An antibody Fv against a DRBM domain-containing protein

The binder covered a stretch of helix, the long loop after it and a small neighbouring patch on a DRBM domain-containing protein from Amniota. The helix offered basic and aliphatic side chains, while the loop ran from a row of glycines through hydrophobic residues to a glutamate. All structures and binding effects described here were computed and would need experimental confirmation.

Target sequence: MVAASPGKTPISLLQEYGTRLGRTPGYDLLKAEGQAHQPNFTFRVTLGDISCTGQGPSKKAAKHKAAEVALRLLRGGGAMLEPLEQRWGLGGH

Starting binder: VH: QITLKESGPTLVKPTQTLTLTCTFSGFSLNTRNNGVSWIRQPPGKALEWLASISYTDRKRNNPSLKSRLTVTKDTSKNQVVLTMTNMDPVDTATYYCARAQIYGASITLFGIWGQGTLVTVSS VL: DIQMTQSPSSLSTSVGDRVTITCRASQDIRYNLAWYQQKPGKAPKLLIYAADVLESGVASRFSGSGSGTDFTFTISSLQPEDVATYFCQQDRSFPFTFGQGTKLEIK

Computed backbone of the complex, before any changes:
């Protein structure tokens, strides 16, 4: 479940999640494109083995989107060939 | 550049075993976040996921095909092999291999596909 | 198995038009939904994952939305090179399943 808690941003939430795992999210600007009135930024977020991207009309928006996608994937519960919890030794039940 | 290519027979008789090889470049199954999947598409029908194998040698098969499928890898050759037993005319399809990408909780997003190979099963 | 049903089965429209394709899952798949483009004789190409995230290198005219059971894929302004069949795919549960496809043509 991807959820935004009141008063917290996706970046803040991902940092909190990373802290519980003993890891720190990293962010990289991958692309700045589009015209000045319609810019499109792409950020990558990494957290351990996880790497995903987000796009937005500003650097801040792209960063937030990347963090939001990471949160969706971390808490996804989807069909997984390599369960995240087993890879990181969390032992989650 | 990541590429994958399927190779193997294009014509198989009913009851025979199909063996397909996926040869890939631009990534390694020794490296985290990588896997290879097999997907097929019967003529005029939807895509059907068959099997996946990961960098840790974890494997998943479509249960509708039961024990007919075996997937293995040879990391030194950048190859993945699909074996499918007891072929039947309904198994006629284009067979694709694809890179399985790890995105956190999901590793089966098929970002890069091979060109596919048509396998016809007829008597 | 989770059934994925696309609508419409085919669509013919003009360059520049807005295109909308829908995908319905037989049960809740949250955001575990991807969209693919497949041109004749070619392999599928991943466009969108996690319901609304563009894959790297994909044009910004493509977008996705939705969660749960109802999902939408949109091309904001159809281009000639967008003629293809489009598929949705769920990754919520094994086995992974695909929609039957939507064939998009230009009038």
């Amino acid at each position: 479940m991807v959820a935004a808690s009141p008063g917290k941003t996706p970046i803040s939430l991902l940092q909190e999640y990373g802290t519980r795992l003993g890891r720190t999210p990293g962010y990289d600007l991958l692309k700045a494109e589009g015209q000045a009135h319609q810019p499109n930024f792409t950020f990558r977020v990494t957290l351990g083995d996880i790497s995903c991207t987000g796009q937005g009309p500003s650097k801040k928006a792209a960063k937030h989107k990347a963090a939001e996608v990471a949160l969706r994937l971390l808490r996804g519960g989807g069909a997984m060939l390599e369960p995240l919890e087993q890879r990181w030794g969390l032992g989650g039940h | 550049q990541i590429t994958l290519k399927e190779s193997g027979p294009t014509l198989v008789k009913p009851t025979q075993t199909l063996t397909l090889t996926c040869t890939f470049s631009g990534f390694s199954l020794n490296t985290r976040n990588n896997g290879v999947s097999w997907i097929r598409q019967p003529p005029g029908k939807a895509l059907e996921w068959l099997a996946s194998i990961s960098y840790t040698d974890r494997k998943r098969n479509n249960p509708s095909l039961k024990s007919r499928l075996t997937v293995t890898k040879d990391t030194s050759k950048n190859q993945v092999v699909l074996t499918m037993t007891n072929m039947d005319p309904v198994d006629t399809a284009t067979y694709y291999c694809a890179r399985a990408q790890i995105y956190g909780a999901s590793i089966t997003l098929f970002g890069i596909w091979g060109q596919g190979t048509l396998v016809t099963v007829s008597s | 198995d989770i059934q994925m049903t696309q609508s419409p089965s085919s669509l013919s429209t003009s360059v520049g038009d807005r295109v909308t394709i829908t995908c319905r899952a037989s049960q809740d798949i949250r955001y575990n939904l991807a969209w693919y483009q497949q041109k004749p004789g070619k392999a599928p190409k991943l466009l969108i994952y996690a319901a609304d995230v563009l894959e790297s290198g994909v044009a910004s005219r493509f977008s996705g939305s939705g969660s749960g059971t109802d999902f939408t894929f949109t091309i904001s302004s159809l281009q000639p090179e967008d003629v293809a069949t489009y598929f949705c795919q769920q990754d919520r549960s094994f086995p992974f399943t695909f929609g039957q496809g939507t064939k998009l043509e230009i009038k």

Numbering is sequential along each chain and follows no antibody scheme. Binder residues carry the label VH or VL, and unlabelled residues belong to the target. At the start, the first two binding loops of VL met the helix at K65, V69 and R72, and the third followed the target loop from G76 to M80. The second loop of VH gathered around L81 and E82. Each mutant was made from, and compared with, the best design so far, called the incumbent.

The complex bearing Y to L at position 31 of VL was predicted to be far looser than the starting one. The tyrosine had rested against R72, whereas the leucine mutant could not be placed reliably on the target. A flat aromatic ring probably suited the arginine better than a branched aliphatic group, and tyrosine was kept.

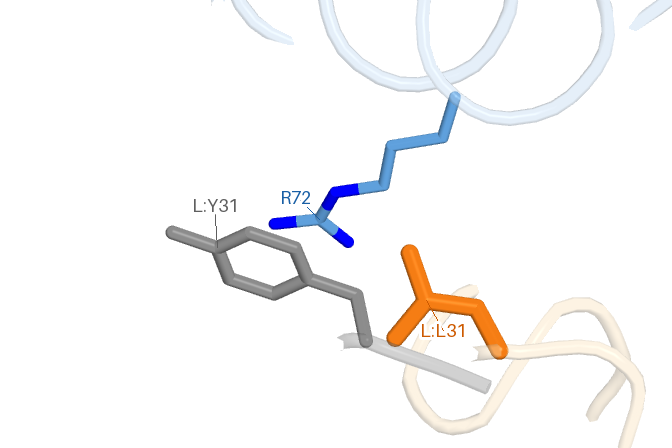
Y to L at VL position 31 is shown with the old side chain gray, the new one orange and target R72 blue. Dashes in these pictures mark polar contacts in a single prediction; the text follows the consensus of the predictions, so the two can differ.

The mutations S to Y at position 52 of VH and R to S at position 92 of VL left predicted affinity about the same. VH Y52 kept the contact with L81 and added a hydrogen bond to E82. VL S92 retained the backbone pairing with A79 but lost the arginine's hydrogen bonds to G76 and G77. Gains and losses may have cancelled, and neither mutation was kept.

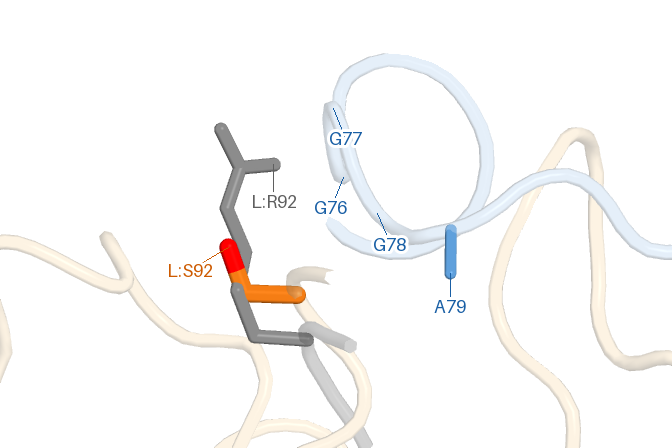
R to S at VL position 92 is shown with target G76, G77, G78 and A79.

When A to G at position 105 of VH and D to T at position 91 of VL were introduced, predicted affinity rose. VH A105 had touched L73 and bonded to its backbone; the glycine paired instead with the backbone of L81 and E82. VL T91 lost the aspartate's backbone bond to A79, but VH I107 formed one, and VH T108 met L73. The third VH loop seemed to fit the target loop better, although this comparison could not divide the credit. The double mutant became the incumbent.

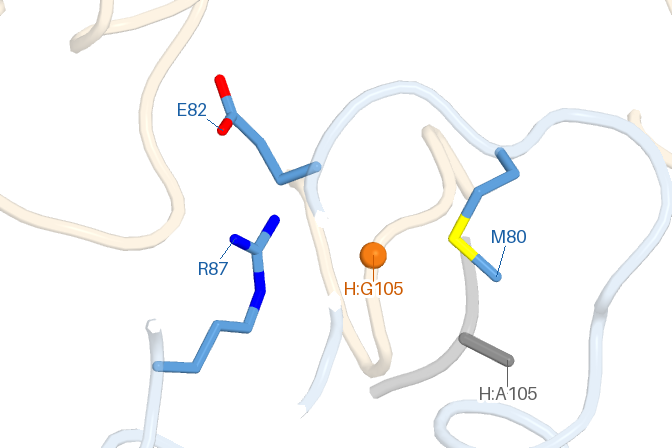
A to G at VH position 105 is shown with target M80, E82 and R87, the old binder laid onto the new pose.

Bearing Y to Q at position 55 of VH and Y to L at position 31 of VL, the binder was expected to bind less strongly. The tyrosines had lain against E82 and R72, respectively, and without them no dependable pose emerged. The VL mutation had already fared badly alone, so the role of VH Q55 remained uncertain. The incumbent stood.

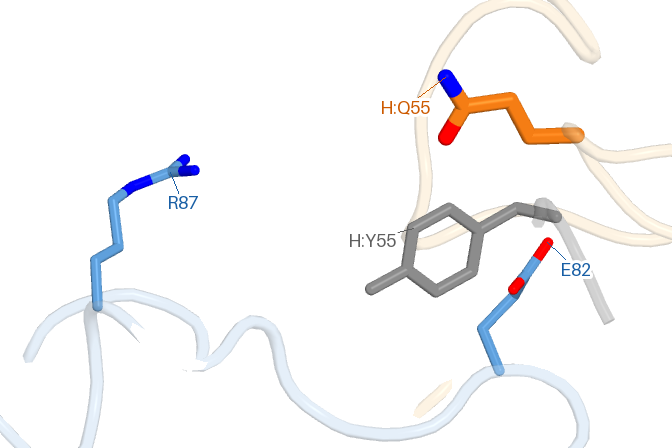
Y to Q at VH position 55 is shown with target E82 and R87.

Should the binder carry S to D at position 54 of VH and F to Y at position 94 of VL, the prediction was that affinity would fall. VH S54 had touched L81 and hydrogen-bonded to E82, and VL F94 had rested on A79. Neither replacement held a steady contact, the pose shifted, and VH Y55 and VH T56 let go of E82. Repulsion between the aspartate and E82 was a plausible contributor. Both mutations were dropped.

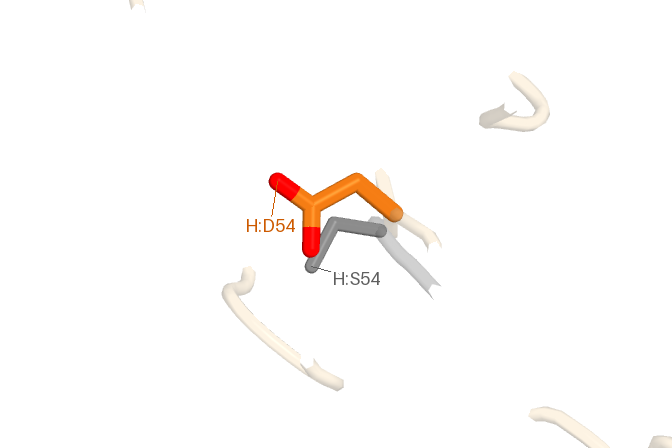
S to D at VH position 54 is shown with the old binder laid onto the new pose and no target residue near enough to draw.

Carrying A to V at position 50 of VL, the binder formed a stronger modelled interaction than the incumbent. The backbone hydrogen bond to R72 survived, and the larger side chain now also pressed against that arginine, probably filling space that alanine had left open. Elsewhere, VH R32 formed a salt bridge with D49. The valine was carried forward.

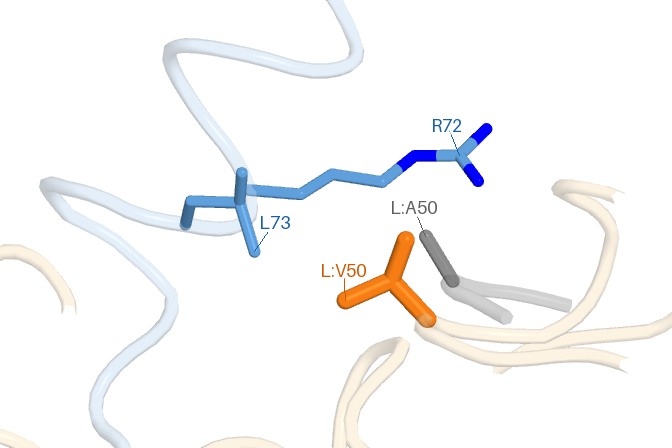
A to V at VL position 50 is shown with target R72 and L73.

The complex bearing F to L at position 96 of VL was predicted to be tighter than the incumbent's. Phenylalanine had packed against A79, while leucine only grazed it, so the contacts did not explain the gain. The smaller side chain may have eased crowding where VH and VL met. This mutant became the incumbent.

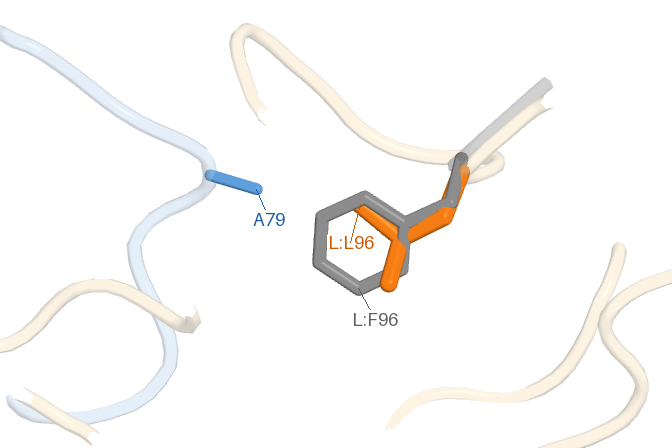
F to L at VL position 96 is shown with target A79.

The mutations R to I at position 32 of VH and D to Y at position 52 of VL severely compromised predicted affinity. In the incumbent, VH R32 lay near the like-charged R87, and VL D52 made salt bridges with K65 and R72. The mutant had no trustworthy pose. Loss of the salt bridges seemed a likely cause, though neither mutation was tested alone, and both were discarded.

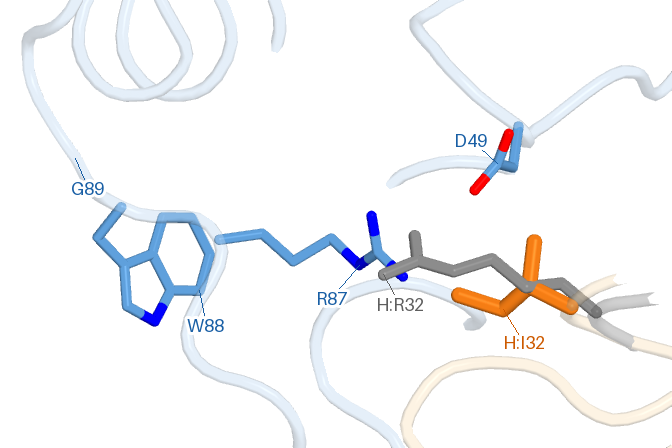
R to I at VH position 32 is shown with target D49, R87, W88 and G89.

When S to E at position 106 of VH and D to W at position 52 of VL were introduced, computed affinity fell steeply. VH S106 had nestled against G78 and A79, hydrogen-bonding to the G78 backbone, and VL D52 had paired with the basic helix. No convincing pose remained. Glutamate may have been too large or too charged for its site, and tryptophan could not replace the salt bridges. The incumbent was retained.

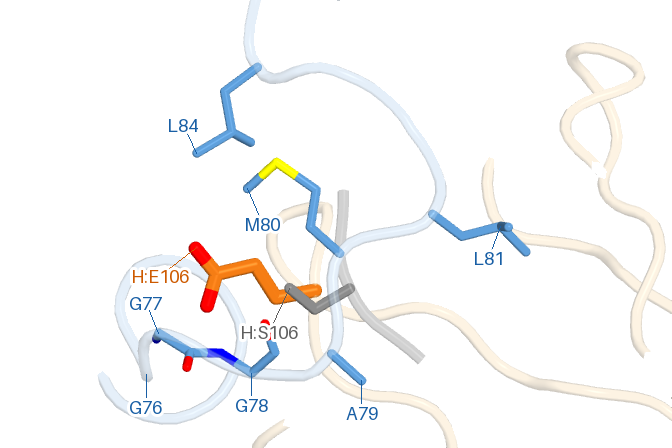
S to E at VH position 106 is shown with target G76 to L81 and L84, the mutant laid onto the earlier pose.

Bearing S to F at position 54 of VH, the binder was predicted to bind less strongly. Phenylalanine still touched L81 but could not supply the serine's hydrogen bond to E82, and VH Y55 and VH T56 also lost that glutamate. New contacts with M80 and L81 elsewhere apparently did not compensate. The position seemed to call for a small hydrogen-bond donor, and serine stayed.

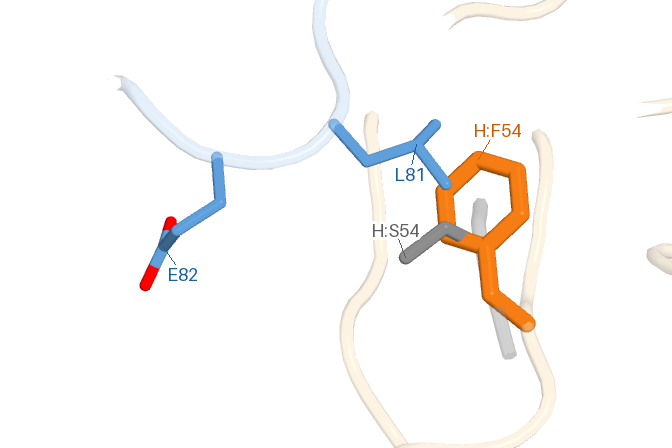
S to F at VH position 54 is shown with target L81 and E82.

Should the binder carry N to L at position 32 of VL, its affinity was expected to fall sharply. The asparagine had hydrogen-bonded to the backbone of G76. Leucine, similar in size but nonpolar, merely leaned on G76, and the binder adopted a different pose. The amide had probably helped hold the glycine-rich loop in register, and it was kept.

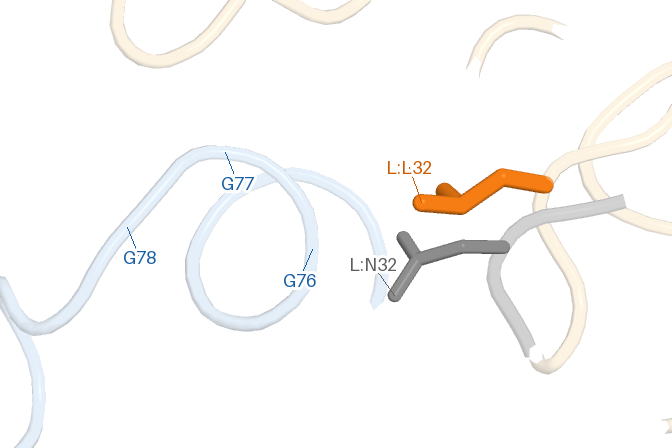
N to L at VL position 32 is shown with target G76, G77 and G78.

Carrying F to S at position 94 of VL, the binder formed a weaker modelled interaction. The ring had spanned A79, M80 and L81, whereas serine only brushed G78 and A79. VH S106 also slipped from G78 and A79 to G77. This hydrophobic stretch seemed to need a broad nonpolar partner, and the mutation was set aside.

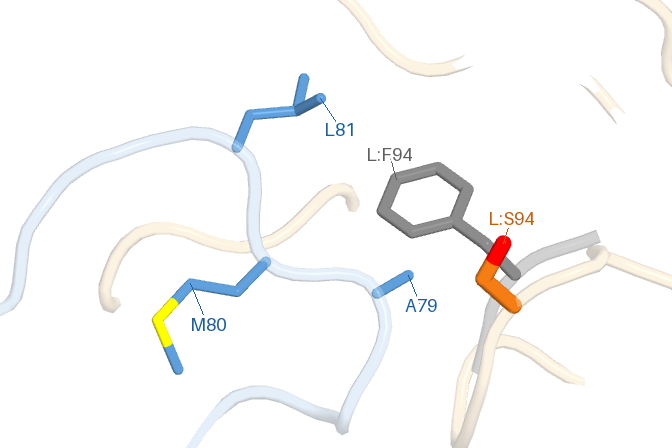
F to S at VL position 94 is shown with target A79, M80 and L81.

The complex bearing I to Q at position 102 of VH was predicted to be looser than the incumbent's. Isoleucine had scarcely reached L81 and E82, while glutamine bonded to their backbone and lay against M80 and L81. However, VH R58 and VH R60 lost L81, and VH Y103 lost I50. The new contacts may have displaced more useful ones. Isoleucine remained.

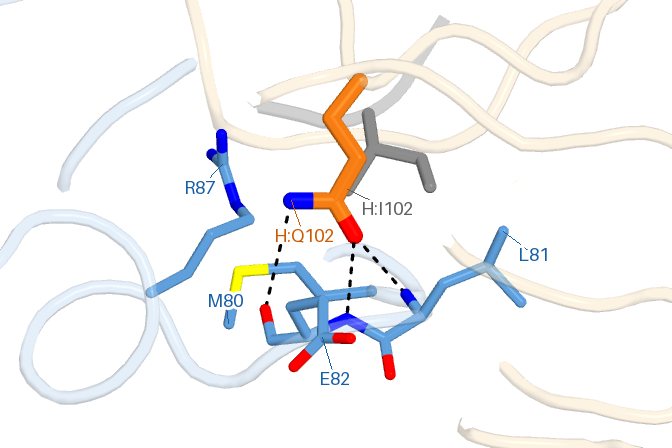
I to Q at VH position 102 is shown with target M80, L81, E82 and R87.

The mutation G to A at position 105 of VH compromised computed affinity. Alanine preserved the backbone bonds with L81 and E82 and added packing against M80, E82 and L84, so the contacts offered no clear explanation. Its methyl group may have strained the close approach of the backbones. This reversal showed that glycine was favored in its own right, and the incumbent stood.

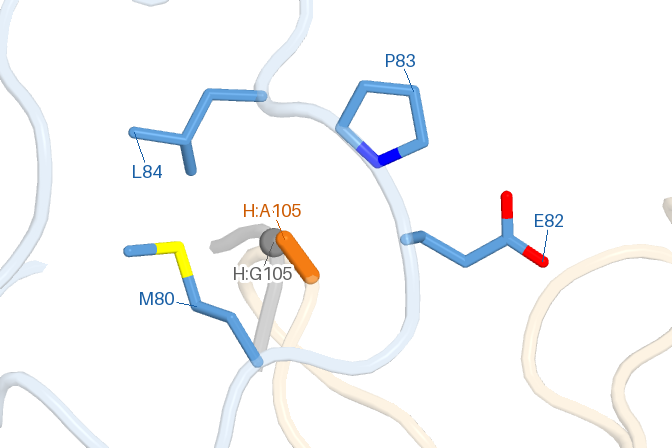
G to A at VH position 105 is shown with target M80, E82, P83 and L84.

When R to M at position 32 of VH and N to I at position 32 of VL were introduced, predicted affinity dropped greatly. Methionine removed the like charge near R87 but hardly reached D49, and isoleucine replaced the hydrogen bond to G76 with a glancing touch. The pose shifted, adding VL contacts on the helix while VH S54 and VH Y55 lost contacts with E82. The result echoed that of leucine at VL position 32, although the VH mutation could have contributed. Neither was kept.

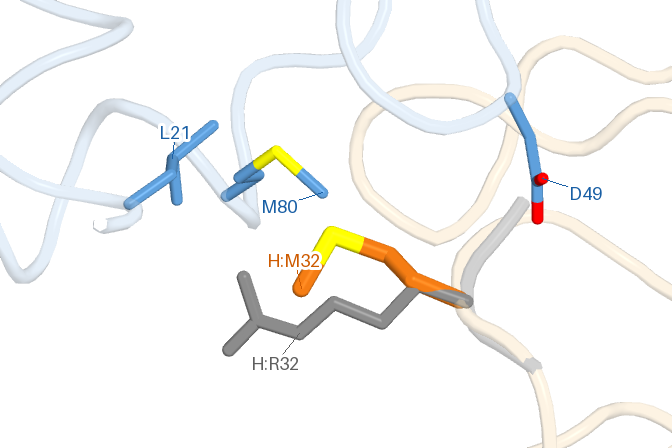
R to M at VH position 32 is shown with target L21, D49 and M80, the old binder laid onto the new pose.

The best design overall combined A to G at position 105 of VH with A to V at position 50, D to T at position 91 and F to L at position 96 of VL. It was predicted to bind far better than the start, with moderate confidence in the modelled interface.

Final binder: VH: QITLKESGPTLVKPTQTLTLTCTFSGFSLNTRNNGVSWIRQPPGKALEWLASISYTDRKRNNPSLKSRLTVTKDTSKNQVVLTMTNMDPVDTATYYCARAQIYGGSITLFGIWGQGTLVTVSS VL: DIQMTQSPSSLSTSVGDRVTITCRASQDIRYNLAWYQQKPGKAPKLLIYVADVLESGVASRFSGSGSGTDFTFTISSLQPEDVATYFCQQTRSFPLTFGQGTKLEIK

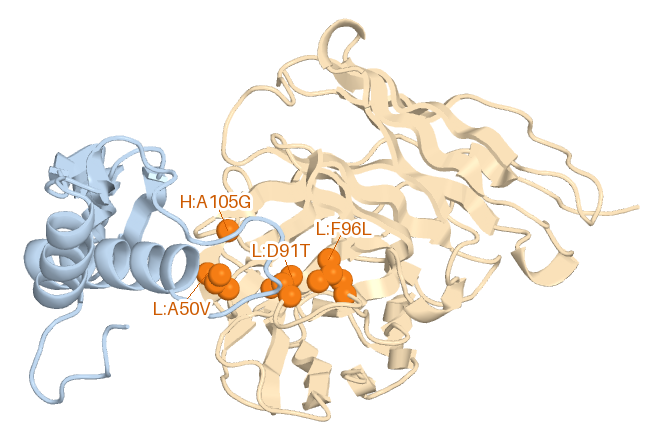
The whole final complex is shown with the target pale blue, the binder pale orange and side chains differing from the start as orange spheres.

At the target helix, the predictions favored an aromatic ring at VL 31 and valine over alanine at VL 50, both against R72. They also favored an acid at VL 52 facing K65 and R72, though that evidence came only from double mutants. Along the target loop, they preferred an amide at VL 32 for the G76 backbone, a nonpolar ring at VL 94 across A79 to L81, and glycine at VH 105 beside the backbone of L81 and E82. E82 was best served by a small hydroxyl side chain at VH 54, supported by VH Y55 and VH T56. At the margins, leucine was preferred at VL 96 and isoleucine at VH 102.

The predictions argued against replacing the polar anchors with hydrophobic residues, placing bulk or probably negative charge at VH 54, and shrinking the rings at VL 31 and VL 94. New contacts alone were a poor guide, since those added at VH 102 and VH 105 came with weaker predicted binding.